The target is a DUF2730 family protein from Sphingobium, and the sequence shown may be just one domain of it. Its binding site runs along helices and a connecting loop, mixing hydrophobic side chains with charged and polar ones.

Target sequence: MSSGGAFPAILALMLSAANMLWTWHAKSQSAAADRVKKVEEGQGELENRVLKLEADFRHLPTKEDLSAVSLQVERVLGKVSKQESEITSVARTVNRIDDYLREKA

The starting design is an 81-residue minibinder with two helices: MKEIIKVAKQILEVIDKLEKKYAAFNKTGDELMNKAKGPGEIESKNAEAAKIFEEMMALGKEQAALLEKLIELMKEELAKH

Predicted starting complex, target first:
């Protein structure tokens, strides 16, 4: 049943279709890496804005609520700062997936 | 002041969800590259990774919006003094 004419042609069509799907998806994955980079840059800018505001908040006259606010804002800043390495790891994984899919095509 | 604390806590909750999604994305990516066998499994795992990626992007957009809200609330509070 694996005659030379029909089976190789069908297999070639399936491989061509799979390659087209991988190429389409890889293009989408490349755009994903750019989106991750833009997220990283945007979060850095927002982090800097919050840092400046927190510094100004520390100059306000003391109120009970101010220490509670400072605590929560400091927790946010700490978490956002740690996200940089996690986002970088995601960007690496996107690139690894992209390379892998190109290799398998 | 209470609204600032509320928004800060919302940001912390979104970040917790994102941390789980980052780990899931990296795990699914690893499974795609090291365990998937054949075009069908590769396609299935890649679709799963893409879905998690879009969930991360949506949560990231929510985080950015909440950070902007936090900034505006803090600016309003500073303007009172």
């Amino acid at each position: 049943m694996s005659s030379g004419g029909a089976f190789p042609a069908i297999l070639a069509l399936m491989l061509s279709a799979a390659n087209m799907l991988w190429t389409w998806h890889a293009k989408s994955q490349s755009a994903a890496a750019d989106r991750v980079k833009k997220v990283e840059e945007g979060q850095g800018e927002l982090e800097n804005r919050v840092l400046k505001l927190e510094a100004d908040f520390r100059h306000l006259p003391t109120k009970e609520d101010l220490s509670a606010v400072s605590l929560q804002v400091e927790r946010v800043l700490g978490k956002v700062s740690k996200q940089e390495s996690e986002i970088t790891s995601v960007a690496r994984t996107v690139n690894r997936i992209d390379d892998y899919l190109r290799e398998k095509a | 002041m209470k609204e600032i604390i509320k928004v800060a806590k919302q940001i912390l909750e979104v970040i917790d969800k994102l941390e789980k999604k980052y780990a899931a994305f990296n795990k699914t990516g690893d499974e795609l590259m090291n365990k998937a066998k054949g075009p069908g499994e590769i396609e299935s795992k890649n679709a799963e990774a893409a879905k998690i990626f879009e969930e991360m992007m949506a949560l990231g957009k929510e985080q950015a919006a909440l950070l902007e809200k936090l900034i505006e609330l803090m600016k309003e509070e500073l303007a009172k003094h």

All structures and binding effects here are computed, and none was measured. Each variant is built on the running best, initially the starting design, and compared with it. Changed residues belong to the binder, and the partners they touch belong to the target.

What follows from Tyr22Val+Glu68Arg+His81Glu? Tyr22 rests on target Glu86 and Val90, Glu68 touches Leu46 and forms a salt bridge with Arg49, and His81 meets Leu60.

Prediction: The modelled interface deteriorates. Val22 retains only Val90, Glu81 still meets Leu60, and the salt bridge disappears. Placing a positive charge near target Arg49 probably contributes.

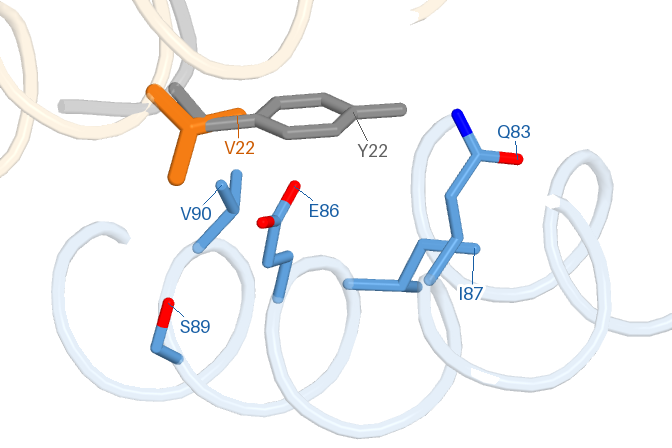
Tyr22Val near target Glu86 and Val90, with the old side chain gray, the new one orange and target residues blue. Each close-up shows one of several predicted models, with close polar atoms joined by dashes; the text counts only contacts that most of the models share.

How does Leu32Lys+Ile42Ser+Leu67Glu fare? Leu32 lies against target Ile97 and Tyr100, Ile42 against Trp22, and Leu67 against Leu46.

Prediction: This is a far poorer predicted binder. Lys32 only grazes its partners and Ser42 leaves Trp22, although Glu67 adds a hydrogen bond to target Gln43. Polar side chains seem ill suited to these hydrophobic contacts.

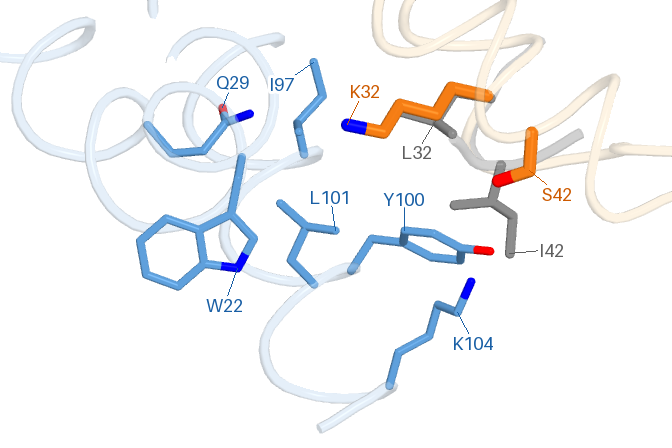
Leu32Lys and Ile42Ser with target Trp22, Ile97 and Tyr100.

What about Asn26Gly+Leu32Phe+Leu67Phe? Both leucines make hydrophobic contacts, while Asn26 hydrogen-bonds to target Ser89 and Thr93.

Prediction: Predicted binding is reduced. Phe32 adds target Leu101 and Phe67 adds Val50, Val76 and Val80, but Gly26 makes no lasting contact. The lost hydrogen bonds may outweigh the extra packing.

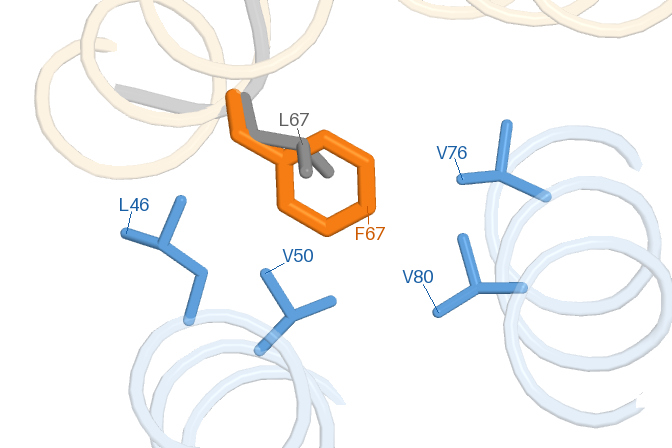
Leu67Phe among target Leu46, Val50, Val76 and Val80.

Does Glu19Ile+Ala50Lys+Lys75Glu make a difference? Glu19 pairs with target Lys79 but sits near the like-charged Glu86, Ala50 brushes His25, and Lys75 touches Leu53.

Prediction: Predicted binding is essentially unchanged. Ile19 loses contact, Lys50 reaches Thr23, and Glu75 keeps Leu53. Removing an attraction and a repulsion together may roughly balance out.

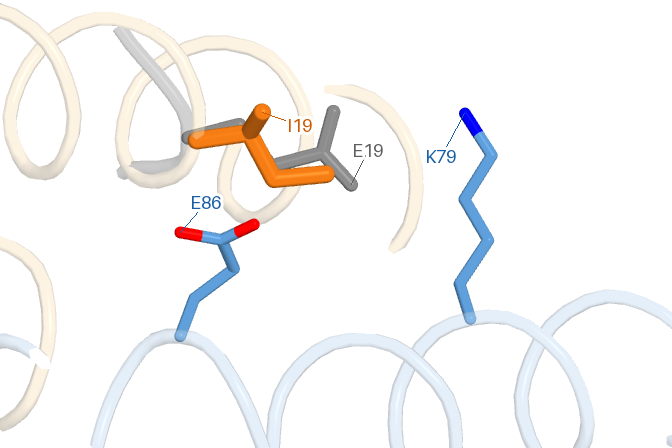
Glu19Ile beside target Lys79 and Glu86.

Where does Ile11Thr+Asp16Ile+Phe25Met lead? Ile11 touches target Val76, Asp16 forms a salt bridge with Lys79, and Phe25 covers Val90, Thr93, Val94 and Ile97.

Prediction: The result is a poorer predicted binder. Thr11 keeps Val76, but the salt bridge goes and Met25 trades the whole patch for Trp24. Either loss could be responsible.

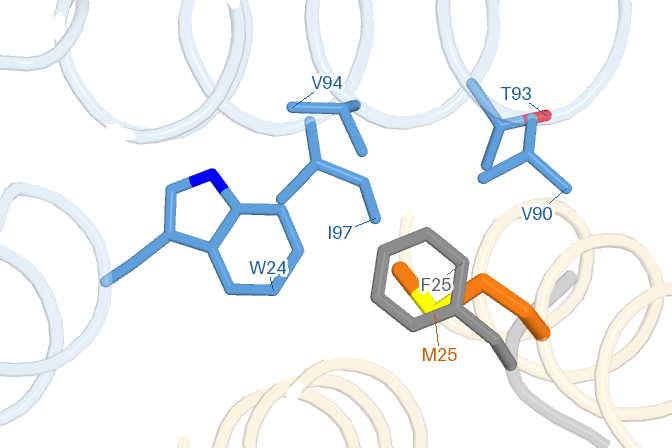
Phe25Met with target Trp24, Val90, Thr93, Val94 and Ile97.

What happens with Leu12Arg+Ile42Tyr+Ala50Arg? Leu12 nestles among target Arg75, Val76 and Lys79, Ile42 meets Trp22, and Ala50 skims His25.

Prediction: Predicted binding is greatly reduced, and the binder cannot be placed reliably. New contacts are therefore unknown, though Arg12 would plausibly be repelled by target Arg75 and Lys79.

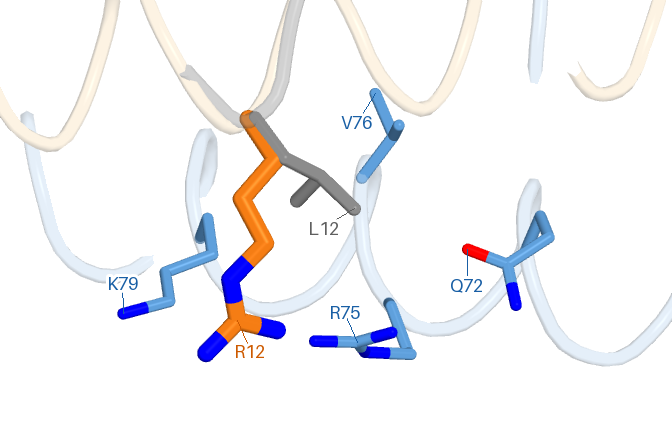
Leu12Arg overlaid on the earlier design's pose, near target Arg75, Val76 and Lys79.

And Ile15Gln+Gly29Ala+Met33Leu? Ile15 leans on target Lys79 and Gln83, Gly29 lightly touches Thr93 and Ile97, and Met33 lies on Arg96, Ile97 and Tyr100.

Prediction: The modelled interface deteriorates sharply. The new residues keep the same partners, so their contacts explain little. Elsewhere, binder Asp16 loses target Lys79, Phe25 loses Val94 and Asn26 loses Ser89, suggesting a shift of the first helix.

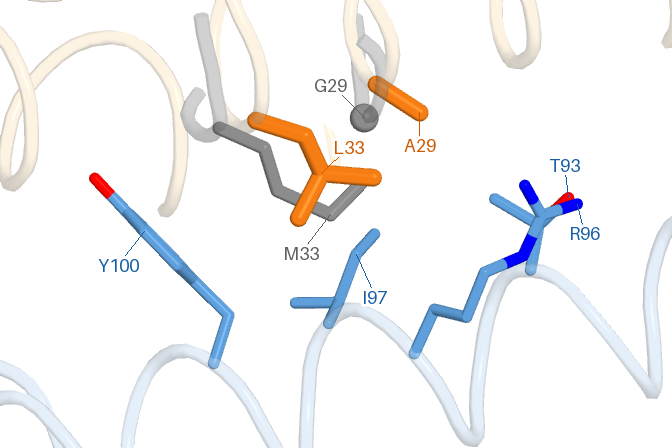
Met33Leu and Gly29Ala facing target Thr93, Arg96, Ile97 and Tyr100.

What does Met1Tyr+Met56Val+Ala64Asn do? Met1 contacts target Phe57, Asp65, Leu66 and Val69, Met56 touches Val90, and Ala64 just reaches Leu46.

Prediction: It yields a much poorer predicted binder. Asn64 settles on Leu46, but Tyr1 loses Phe57, Val56 loses Val90, and binder Gln63 no longer bonds to target Gln43. These scattered losses may add up.

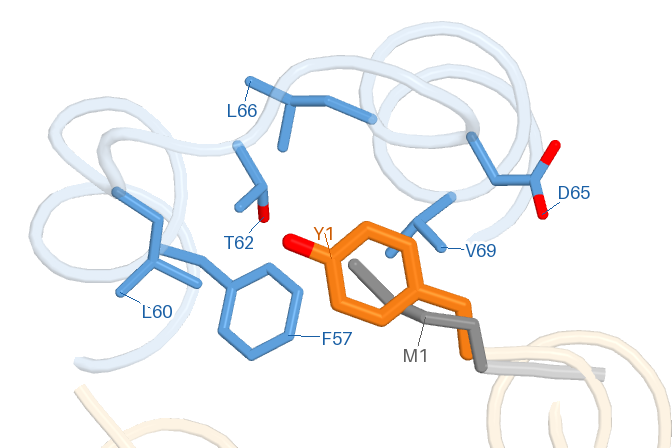
Met1Tyr near target Phe57, Asp65, Leu66 and Val69.

How does the interface respond to Ile11Met+Asp30Tyr+Met33Trp? Ile11 sits on target Val76, Asp30 grazes Arg96, and Met33 spans Arg96, Ile97 and Tyr100.

Prediction: Predicted binding is severely reduced, with no trustworthy arrangement of the complex. Two large rings on neighbouring helical turns might crowd the target around Arg96.

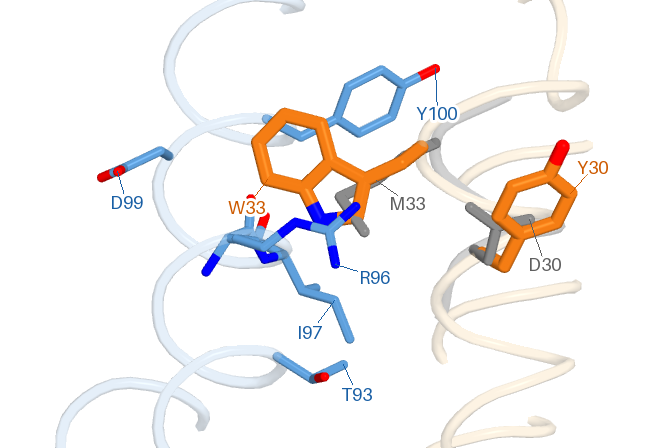
Met33Trp and Asp30Tyr overlaid on the earlier design's pose, near target Arg96, Ile97 and Tyr100.

What comes of Met33Leu+Asn46Leu+His81Arg? Besides the Met33 contacts above, Asn46 touches target His25 and hydrogen-bonds to Gln29, and His81 meets Leu60.

Prediction: Predicted binding stays about the same. Leu33 loses Ile97, Leu46 of the binder finds target Trp24 and Leu101, and Arg81 keeps Leu60. New hydrophobic packing may offset the losses. Met33Leu alone is thus unlikely to explain the earlier steep decline.

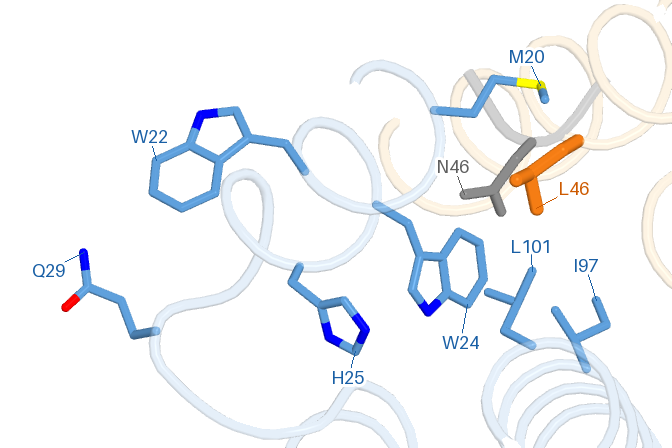
Asn46Leu with target Trp24, His25, Gln29 and Leu101.

What is the effect of Ile15Gln+Glu19Lys+Phe25Tyr? Ile15 and Glu19 both engage target Lys79, and Phe25 covers the patch around Val94.

Prediction: The variant is a far poorer predicted binder, and its position on the target is uncertain. Ile15Gln again accompanies a large decline, although Lys19 facing target Lys79, or a hydroxyl in the hydrophobic patch, could also matter.

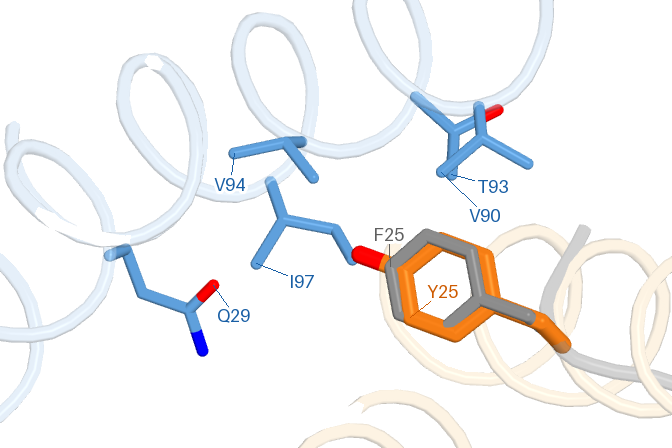
Phe25Tyr overlaid on the earlier design's pose, beside target Val90, Thr93, Val94 and Ile97.

How about Leu18Ser+Phe53Asn+Met56Ile? Leu18 brushes target Gln83, Phe53 rests on Ala32, Val36 and Val94, and Met56 touches Val90.

Prediction: Overall, predicted binding is about unchanged. Ser18 still brushes Gln83, Asn53 makes no persistent contact, and Ile56 only skims Val90. Binder Tyr22 gains a hydrogen bond to Gln83, but the contacts do not really explain why losing the ring costs so little.

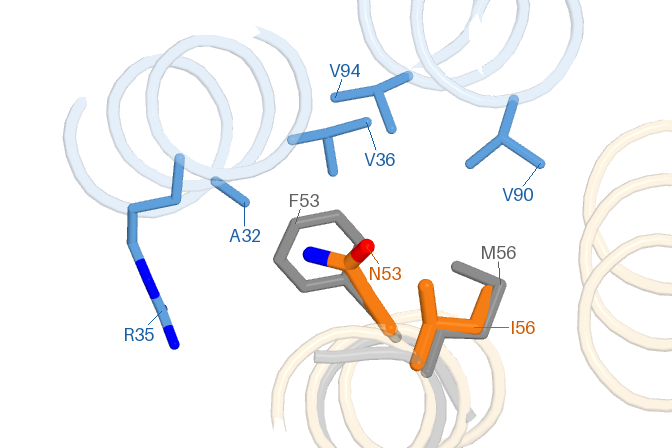
Phe53Asn and Met56Ile near target Ala32, Val36, Val90 and Val94.

Where does Met1Phe+Leu12Ala+Met57Ile leave the design? Met1 sits by target Phe57 and Leu66, Leu12 touches Arg75, Val76 and Lys79, and Met57 meets Arg35 and Val39.

Prediction: The modelled interface deteriorates. Phe1 preserves its partners, whereas Ala12 keeps only Lys79 and Ile57 only Arg35. Shorter side chains apparently leave the target's valines less well covered.

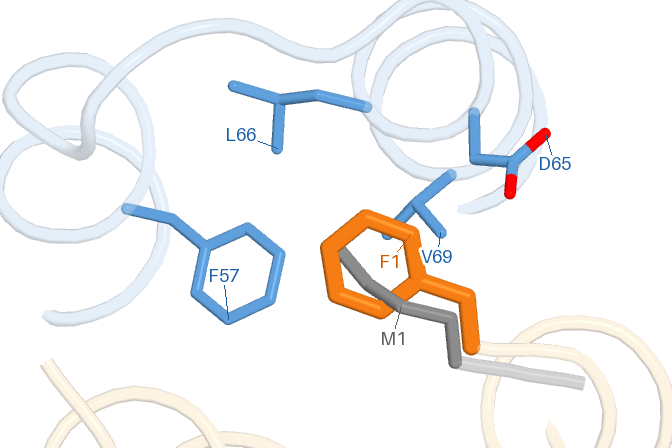
Met1Phe beside target Phe57, Asp65, Leu66 and Val69.

What follows from Ile15Tyr+Leu67Ala+Glu77Trp? Ile15 contacts target Lys79 and Gln83, Leu67 contacts Leu46, and Glu77 contacts Phe57.

Prediction: Predicted binding is heavily reduced, and no dependable placement emerges. A bulky residue at binder position 15 or lost packing at 67 might be responsible, but the changes cannot be separated.

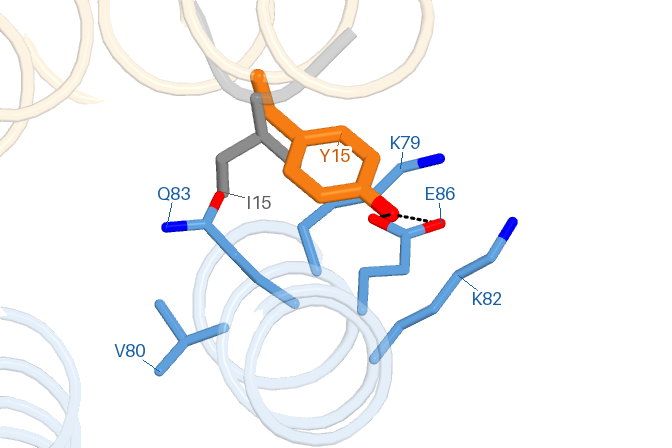
Ile15Tyr near target Lys79, Val80 and Gln83.

How does Asn26Gln+Glu43Gln+Gly60Ser fare? Asn26 hydrogen-bonds to target Ser89 and Thr93, Glu43 touches Leu21, and Gly60 has no regular partner.

Prediction: The modelled interface improves, and this variant becomes the running best. Gln26 keeps those bonds and adds one to the backbone of Ser89, Gln43 lightly meets Ser16 and Met20, and Ser60 reaches Val39. The longer amide and the small added side chain may both help.

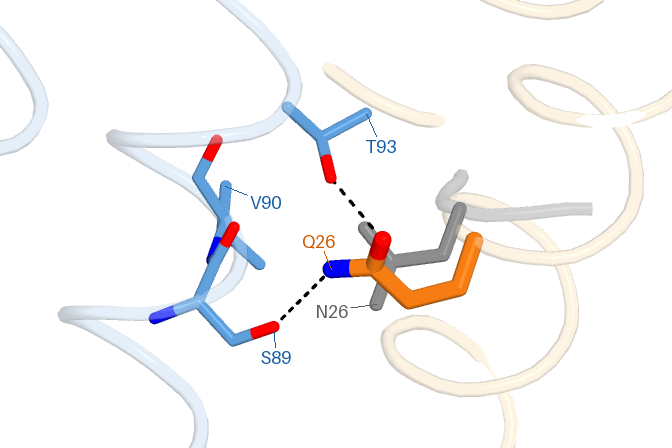
Asn26Gln with target Ser89, Val90 and Thr93.

What does Ile15Leu+Tyr22Met+Met33Leu do on this background? Ile15 touches target Lys79 and Gln83, Tyr22 touches Glu86 and Val90, and Met33 touches Arg96, Ile97 and Tyr100.

Prediction: This is a poorer predicted binder. Leu15 exchanges Gln83 for Val80, Met22 adds Gln83 and Ile87, and Leu33 keeps its partners. Binder Leu32 loses its backbone hydrogen bond to Tyr100, but so did some neutral variants, leaving the cause unclear.

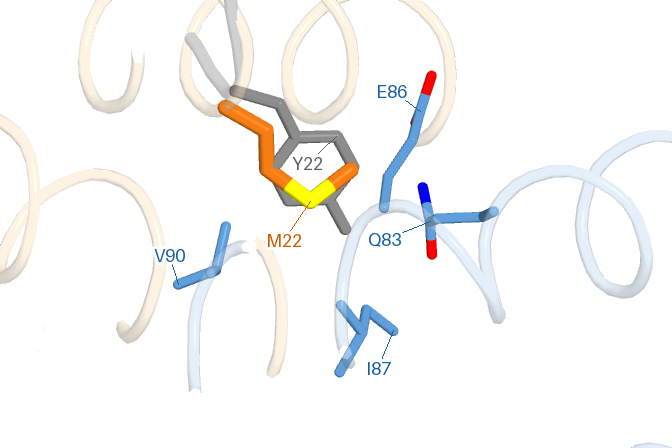
Tyr22Met among target Gln83, Glu86, Ile87 and Val90.

What happens with Ile5Val+Leu18Asn+Glu77Tyr? Ile5 belongs to the contact with target Ala68 and Val69, Leu18 grazes Gln83, and Glu77 rests on Phe57.

Prediction: Predicted binding is improved, so these changes carry forward in the new running best. Val5 holds Ala68 and Val69, and Asn18 remains peripheral. Tyr77 spreads across Phe57, Leu60, Glu64 and Leu66 and hydrogen-bonds to Glu64. Its ring and hydroxyl plausibly suit this mixed surface, though the change is never tested alone.

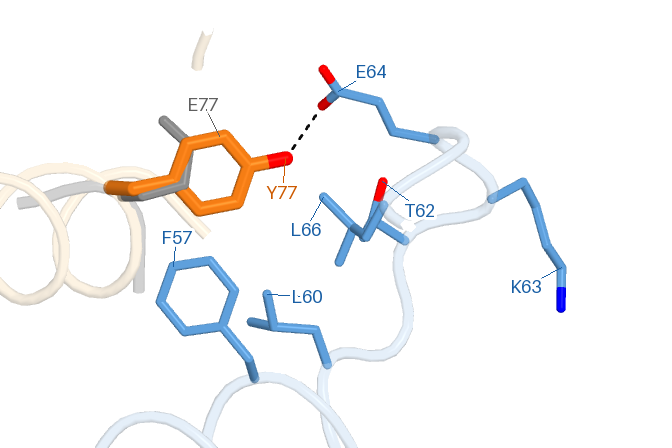
Glu77Tyr with target Phe57, Leu60, Glu64 and Leu66.

Does Glu13Ala+Ala50Trp+Lys61Ala alter the picture? Glu13 and Lys61 have no consistent partners, while Ala50 skims target Thr23 and Trp24.

Prediction: Predicted binding is practically unchanged, and the running best stands. Both new alanines stay clear of the target, and Trp50 meets Gln29 and Ala32. There seems to be room for the ring but little reward.

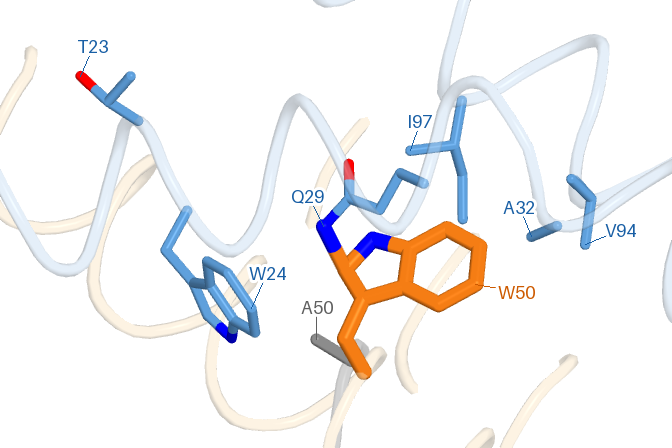
Ala50Trp near target Thr23, Trp24, Gln29 and Ala32.

And Gln26Glu+Asn46Gly+Ser60Thr? Gln26 bonds to target Ser89 and Thr93, Asn46 now touches Met20 and hydrogen-bonds to Trp24, and Ser60 meets Val39.

Prediction: The modelled interface deteriorates. Thr60 keeps Val39, but Gly46 loses contact and Glu26 keeps only the side-chain hydrogen bonds. Glutamate cannot donate to a backbone carbonyl as glutamine can, and glycine may also loosen the helix.

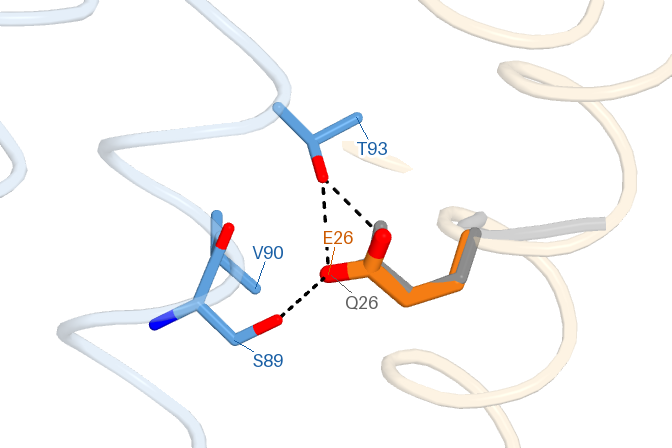
Gln26Glu beside target Ser89, Val90 and Thr93.

The overall best carries Ile5Val+Leu18Asn+Asn26Gln+Glu43Gln+Gly60Ser+Glu77Tyr. It is a far better predicted binder than the start, with a confidently modelled interface.

Final sequence: MKEIVKVAKQILEVIDKNEKKYAAFQKTGDELMNKAKGPGEIQSKNAEAAKIFEEMMALSKEQAALLEKLIELMKEYLAKH

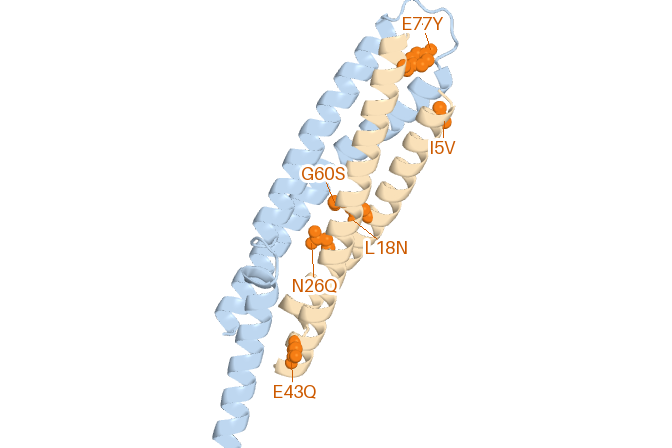
The whole final complex, with the target pale blue, the binder pale orange and side chains that differ from the start as orange spheres.

What does this target want from a binder? Because changes always came in groups, the lessons are inferences. The predictions favor a long hydrophobic stripe on the binder's first helix: Leu12 and Ile15 against target Val76 to Gln83, Tyr22 and Phe25 against Glu86 to Ile97, and Leu32 against Ile97 and Tyr100. On the second helix, they favor Met57 against target Val39 and Leu67 against Leu46.

They also favor well-placed polar groups: glutamine at binder position 26 for target Ser89 and Thr93, a small serine at 60, tyrosine at 77 for the loop around Glu64, and acids at 16 and 68 opposite Lys79 and Arg49. Binder positions 13, 18, 50 and 61 appear more tolerant.

The predictions discourage replacing Ile15, putting charges into the binder's hydrophobic contacts, facing the target's basic residues with positive side chains, crowding Arg96 with large rings, and trading hydrogen-bonding side chains for glycine. Extra contacts alone do not ensure better predicted binding.